The binder covered a stretch of exposed strands and adjoining loops on NADPH-dependent 7-cyano-7-deazaguanine reductase from an Actinomycetes bacterium, a surface where nonpolar side chains lay among charged ones. All structures and binding outcomes described here were predicted computationally, not measured.

Target sequence: MLETLENRFQGRDYLVELGAPEFTSICPLTDAPDFGELTIRYVPGEKLFELKSLRDYLTSFRERKILQEEVVNEVLERLVADGAPRFVEVEGEFAARGGMTTRVVASAGELPDSWISD

The starting binder, an 81-residue miniprotein: QKGYDRFLGMSLETRLYQIAYFAKRVAEKDYGLPKIKSVDDLIEVADKVYELFQDYISKKDFLELFNDNLKKILEYVKELQ

Predicted structure:
């Protein structure tokens, strides 16, 4: 369970962007390491994610056999469950293996209407 | 090249921890060695461990990293055992 802090600025919509540039997990198909970067972007509701708890959670994947697509979606679901953000996006960008790169993006919730251009 | 930049740009701790994880597994799986006890055991498996990292680092740079950090890799392996 991710730790959270109070959002003192609930009357204002703002974006928090968090980067995890040293993300690593294990490919379940090849049993070799995957290396990448996760980027988390969210618009807080009542809560902010506490960064040490989030870092520890993401680091826990280093011994996990998990597909890159599953990583991004599992992290997204945890952020929704524990932080209830108004909007959240998780992007994973993974180092090339066999000449192919992988970028996975998943999101939940709604961006504020004032940020959506006409 | 982008794969090389990402791995090589990570902290030493992250790189060595994963190297240790796979050294333990390679030793057990491919060498019938259920425990790595010494740096000599690590040296024995180094080339086979490199095969798992070949998309991320050249062999020359991998062996340099591995051999320069044998004691730290051994520490991590012992924690995992």
């Amino acid at each position: 369970m991710l730790e959270t802090l109070e959002n003192r600025f609930q009357g204002r919509d703002y974006l928090v962007e968090l980067g995890a540039p040293e993300f690593t997990s294990i490919c379940p198909l090849t049993d070799a390491p995957d290396f990448g970067e996760l980027t988390i972007r969210y618009v807080p509701g009542e809560k902010l994610f506490e960064l040490k708890s989030l870092r520890d959670y993401l680091t826990s994947f280093r011994e996990r056999k998990i597909l890159q697509e599953e990583v991004v979606n599992e992290v997204l679901e945890r952020l929704v469950a524990d932080g209830a953000p108004r909007f959240v996006e998780v992007e994973g960008e993974f180092a090339a293996r066999g000449g192919m790169t992988t970028r996975v993006v998943a999101s939940a919730g709604e961006l504020p209407d004032s940020w959506i251009s006409d | 090249q982008k794969g090389y930049d990402r791995f090589l740009g990570m902290s030493l701790e992250t790189r060595l921890y994963q190297i240790a994880y796979f050294a333990k597994r390679v030793a057990e799986k491919d060498y019938g060695l259920p425990k790595i006890k010494s740096v000599d055991d690590l040296i024995e498996v180094a080339d086979k461990v490199y095969e798992l990292f070949q998309d991320y680092i050249s062999k020359k740079d991998f062996l340099e990293l591995f051999n320069d950090n044998l004691k730290k890799i051994l520490e991590y392996v012992k924690e995992l055992q």

Each design was made from the working design, the best one so far, and compared with it. Substitutions always refer to the binder.

## Design 1

F7Y+R25Q+F53Y+Y56F came out behind in the prediction, with no reliable bound arrangement. The binder's Phe7 and Phe53 had rested against target Phe35, and both gained a polar hydroxyl. Binder Tyr56 lost the hydroxyl that probably made its hydrogen bond to the target's Pro33 backbone, and Arg25 lost the charge that paired with target Asp31. No single substitution could be blamed.

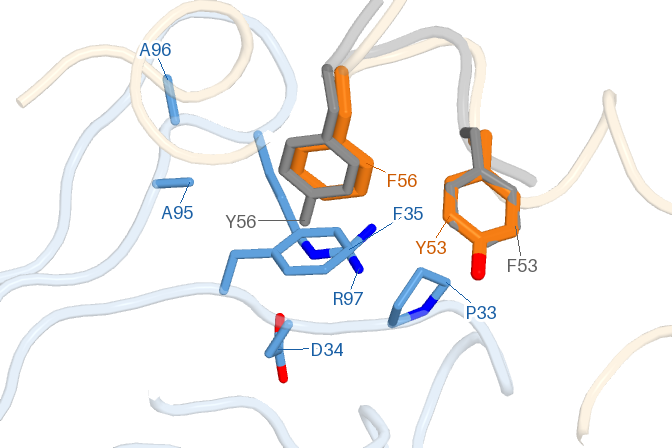
Y56F and F53Y near target Pro33, Phe35, Ala95 and Arg97, with old side chains in gray, new ones in orange and target residues in blue. Here and below, any dashes link polar atoms that lie close in one sampled model; only those that persist from model to model count as bonds in the text.

## Design 2

Y17L+Y21S+F53L+Y56K was predicted to weaken binding greatly. The binder's Tyr17 and Tyr21 had covered target Arg62, Glu63 and Ile26, while its Phe53 and Tyr56 had covered Pro33 and Phe35. Removing all these rings probably stripped away too much packing surface, and the binder could no longer be placed confidently.

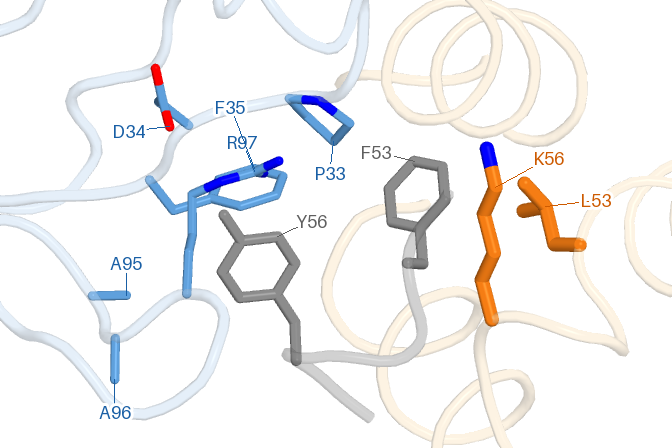
Y56K and F53L near target Pro33, Phe35, Ala95 and Arg97, with the variant laid onto the earlier design's pose.

## Design 3

With Q18W+Y56F, predicted binding was reduced and the pose became uncertain. Binder Gln18 had hydrogen-bonded to target Thr24 and the Arg62 backbone while touching Phe35. Tryptophan may have been too bulky there, although the missing hydroxyl at binder position 56 could also have been responsible.

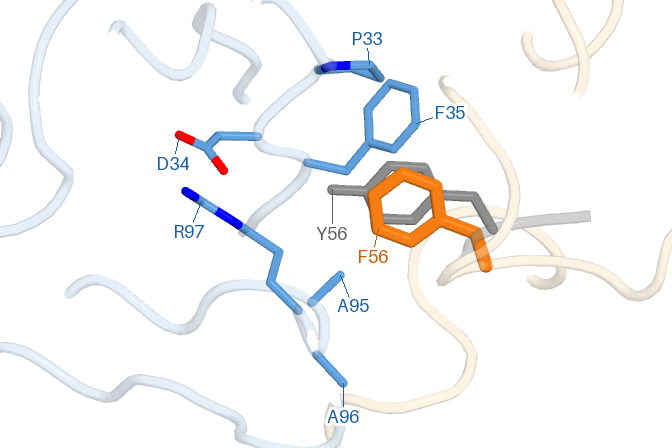
Y56F beside target Pro33, Phe35, Ala95 and Arg97.

## Design 4

Q18Y+F22K came out far behind in the prediction, without a dependable pose. A large ring again replaced binder Gln18, while lysine replaced the Phe22 ring that had lain on target Ile26, Ala32 and Pro33. Crowding at the first position or a poorly suited side chain at the second might explain the result.

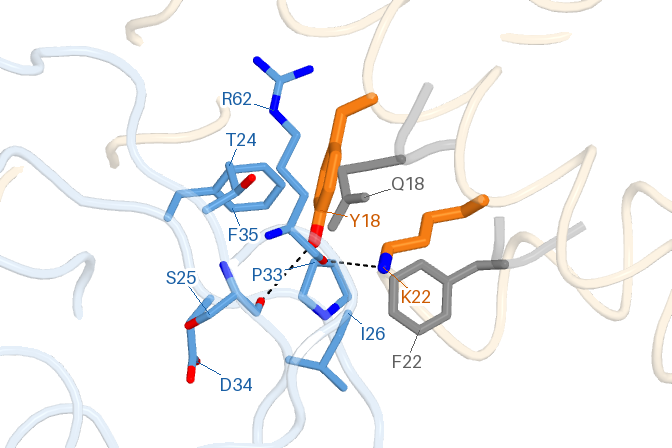
Q18Y and F22K near target Thr24, Ile26, Pro33, Phe35 and Arg62.

## Design 5

F53A alone was expected to reduce affinity sharply. The ring of Phe53, on the binder's second helix, had packed against target Pro33 and Phe35, a gap that alanine's methyl group could hardly fill. No convincing complex remained, suggesting that this ring anchored the interface.

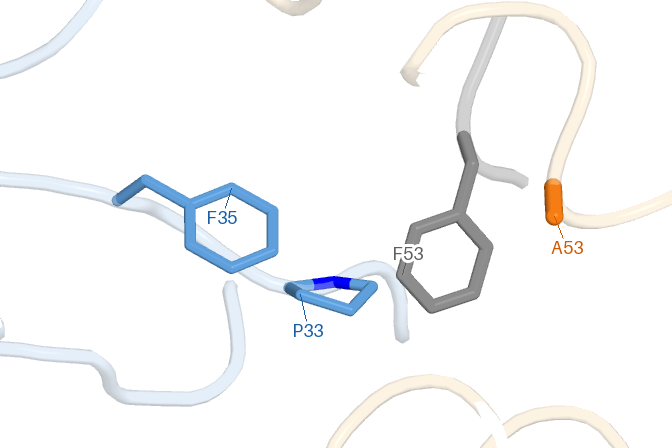
F53A next to target Pro33 and Phe35.

## Design 6

F22V+Y56G was predicted to weaken binding. Valine offered less surface than binder Phe22 to the target's Ile26, Ala32 and Pro33. Glycine removed the whole Tyr56 side chain from a binder loop that had touched target Pro33, Phe35, Ala95 and Arg97. Either loss might have left the pose unresolved.

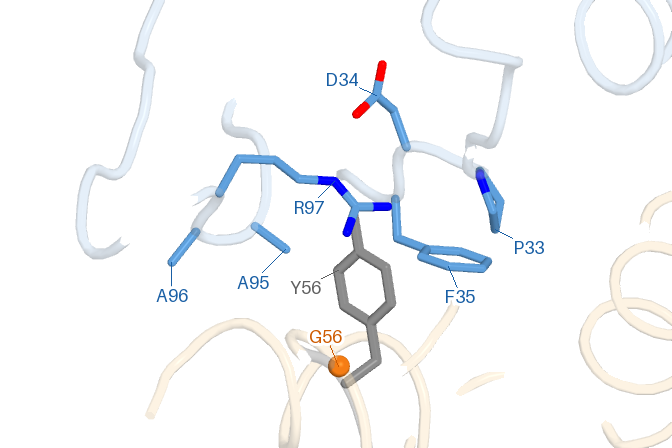
Y56G beside target Pro33, Phe35, Ala95 and Arg97.

## Design 7

Predicted binding was greatly reduced by T14I+Y21K+Y56E+L80Y, and no trustworthy pose emerged. Binder Thr14 had hydrogen-bonded to target Glu22, and Leu80 had only grazed target Glu63. Exchanging the binder's Tyr21 and Tyr56 for charged residues plausibly cost packing on target Ile26 and Phe35, but the effects could not be separated.

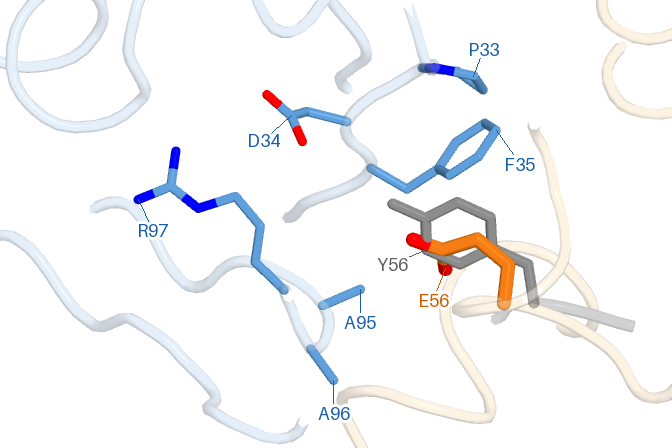
Y56E near target Pro33, Phe35, Ala95 and Arg97.

## Design 8

M10I came out behind in the prediction. Isoleucine in this binder loop still touched target Glu22 and Phe35, as methionine had, but binder Arg6 lost contact with target Ala95. The branched, less flexible side chain may have shifted the loop.

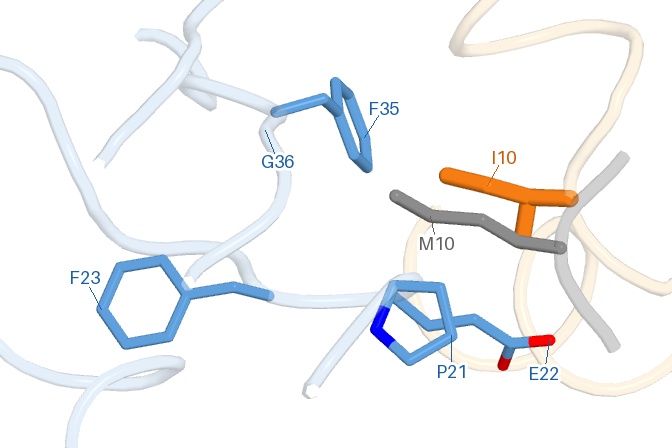
M10I among target Pro21, Glu22, Phe23, Phe35 and Gly36.

## Design 9

F7V was expected to reduce affinity. The binder's Phe7 had leaned on target Phe35, and with valine the bound position became doubtful. A short aliphatic side chain probably could not reproduce that contact between aromatic rings.

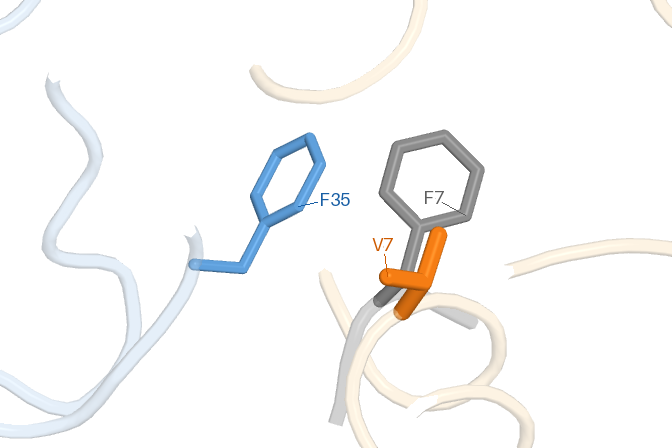
F7V beside target Phe35.

## Design 10

Q18T was predicted to strengthen binding and became the working design. Threonine, on the binder's first helix, kept the packing on target Phe35 but gave up glutamine's hydrogen bonds to Thr24 and the Arg62 backbone. Elsewhere, binder Lys29 gained a salt bridge to target Asp31. A compact residue may have let the helix settle better, consistent with the poorer predictions for designs carrying large rings here.

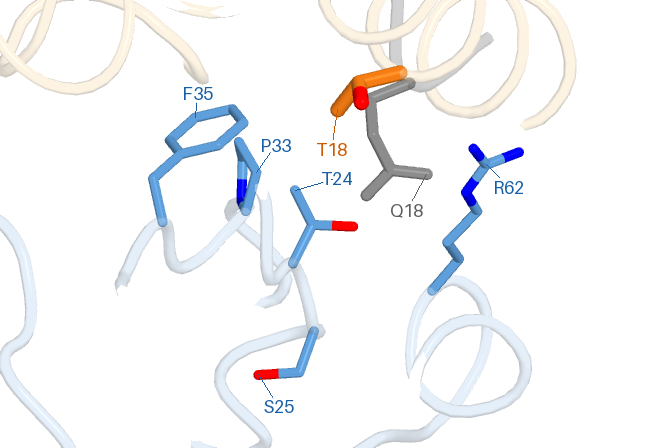
Q18T near target Thr24, Pro33, Phe35 and Arg62.

## Design 11

F22E+V45P came out ahead in the prediction, and both substitutions were carried forward. The binder's new Glu22 still touched target Pro33, but no longer Ile26 or Ala32, while position 45 made no lasting target contact before or after.

Binder Arg25 now packed on target Asp31 and escaped the like charge of target Lys65, and binder Leu80 packed on target Glu63. The salt bridge from binder Lys29 disappeared. These shifts suggested a small repositioning, but neither substitution could be credited alone.

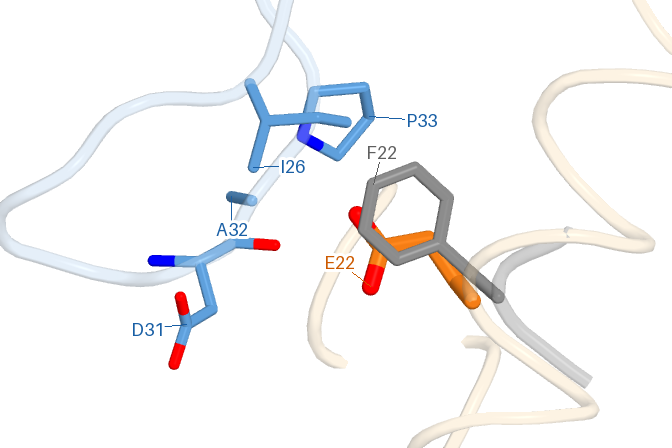
F22E near target Ile26, Asp31, Ala32 and Pro33.

## Design 12

E22D+F53R was expected to reduce affinity substantially, and it gave no credible complex. Aspartate shortened the binder side chain that had reached target Pro33, while arginine put a charge where Phe53 had met target Pro33 and Phe35. Given the F53A result, losing the ring was the likelier cause.

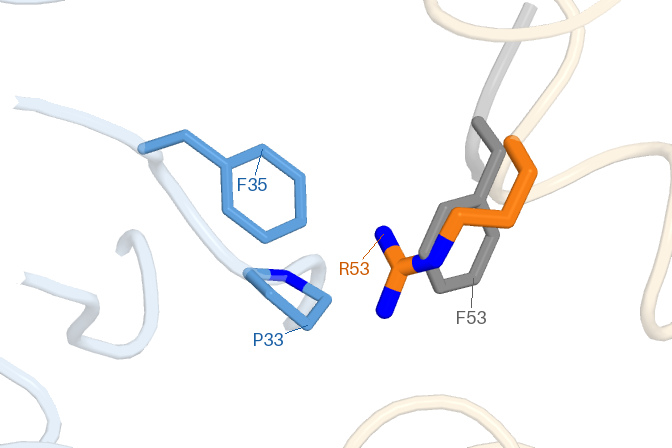
F53R next to target Pro33 and Phe35.

## Design 13

With K29E, predicted binding was essentially unchanged, so the substitution was not kept. Binder Lys29 had only brushed target Asp31, and glutamate placed a like charge nearby. The lack of a clear penalty suggested a peripheral position where water could screen the repulsion.

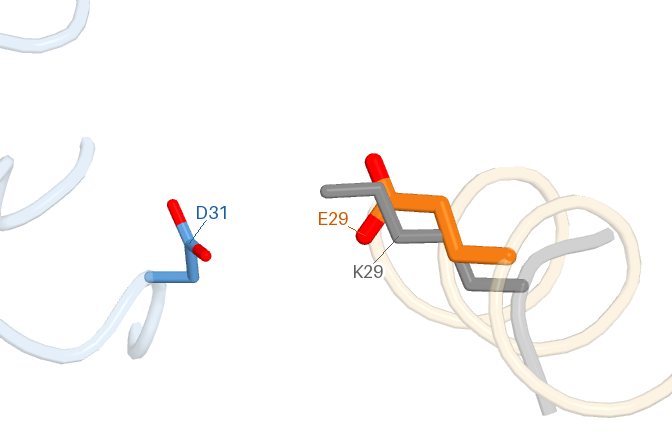
K29E beside target Asp31.

## Design 14

L52V was predicted to weaken binding. The shorter valine still reached target Ala32, but binder Thr18 traded its contact with target Pro33 for one with Thr24, and binder Arg25 lost its salt bridge to target Asp31. Leucine may have helped hold the binder's helices in position against the target.

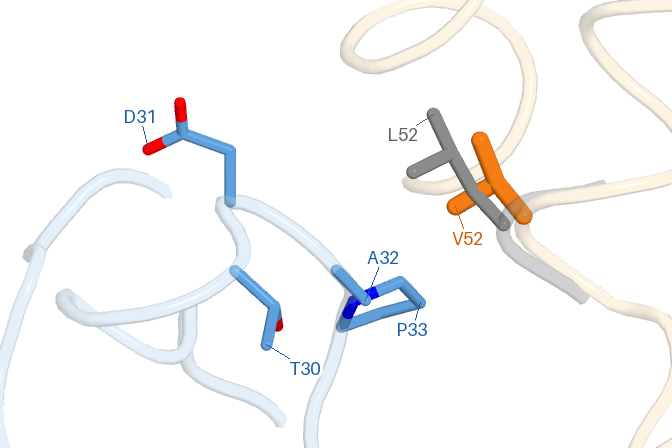
L52V near target Thr30, Asp31, Ala32 and Pro33.

## Design 15

R6F+T14V+R25Q+D55E was expected to enhance affinity and became the working design. Binder Phe6 kept arginine's contacts with target Phe35, Gly36 and Ala95 and added Glu93 and Phe94, at the cost of a salt bridge to Glu37. Binder Val14 still packed on target Glu22, without threonine's hydrogen bond, and Gln25 no longer engaged target Asp31. Binder Glu55, like the aspartate before it, touched target Arg97 and hydrogen-bonded to the Gly98 backbone.

The wider packing of Phe6 plausibly outweighed the lost polar contacts, though that substitution was never tested alone.

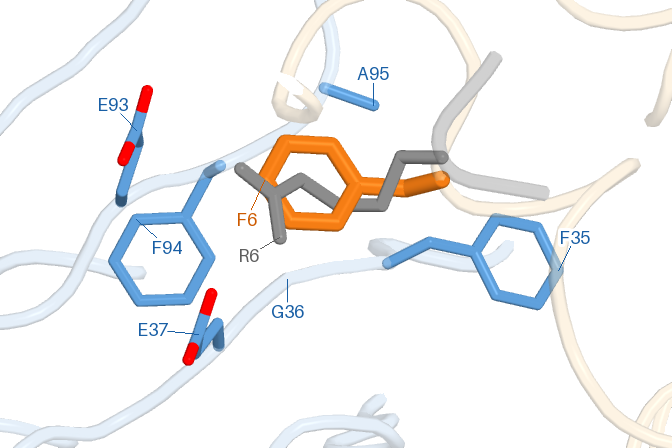
R6F among target Phe35, Gly36, Glu37, Glu93, Phe94 and Ala95.

## Design 16

Predicted binding was reduced by Y17M. Methionine on the binder's first helix still lay against target Arg62 but could not replace tyrosine's hydrogen bond to Glu63, and binder Leu80 also lost contact with that glutamate. Tyrosine probably suited the site by supplying both a packing surface and a hydroxyl.

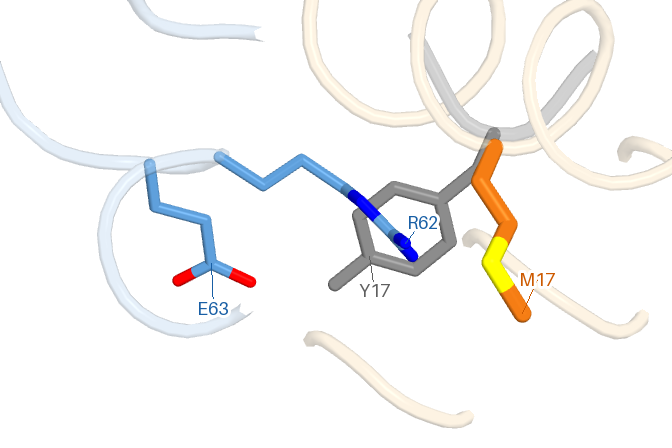
Y17M beside target Arg62 and Glu63.

## The best design and what the target favored

Design 15 was the best overall, carrying R6F+T14V+Q18T+F22E+R25Q+V45P+D55E relative to the start. It came out far ahead of the starting binder in the prediction, with a confidently modelled interface.

Final sequence: QKGYDFFLGMSLEVRLYTIAYEAKQVAEKDYGLPKIKSVDDLIEPADKVYELFQEYISKKDFLELFNDNLKKILEYVKELQ

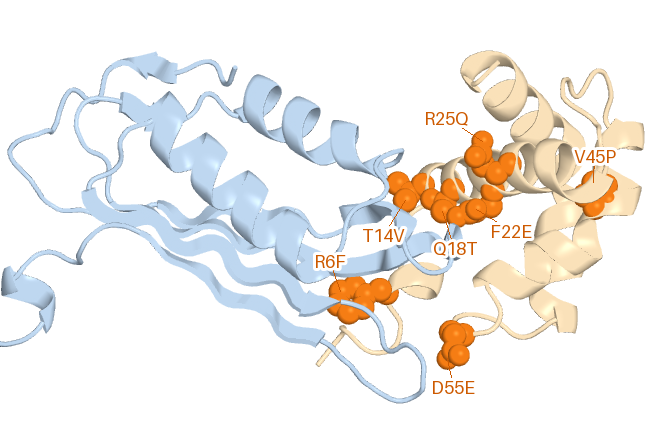
The whole final complex, with the target in pale blue, the binder in pale orange and side chains that differ from the start as orange spheres.

The predictions favored a largely aromatic cover over the target's Pro33 and Phe35. Single substitutions supported phenylalanine at binder positions 53 and 7, with methionine at 10, leucine at 52 and a compact threonine at 18. At binder position 17, they favored a tyrosine that could pack on target Arg62 and hydrogen-bond to Glu63.

Evidence for the binder's Phe6, Tyr21 and Tyr56 came only from combined substitutions, but it pointed toward rings there too. Binder Ser11, hydrogen-bonded to target Glu22, was never varied.

The predictions argued against shrinking the binder's nonpolar residues around target Phe35 and, less directly, against a charge at position 53 or a bulky ring at 18. Salt bridges to target Asp31 and Glu37 appeared dispensable, since the best design had neither.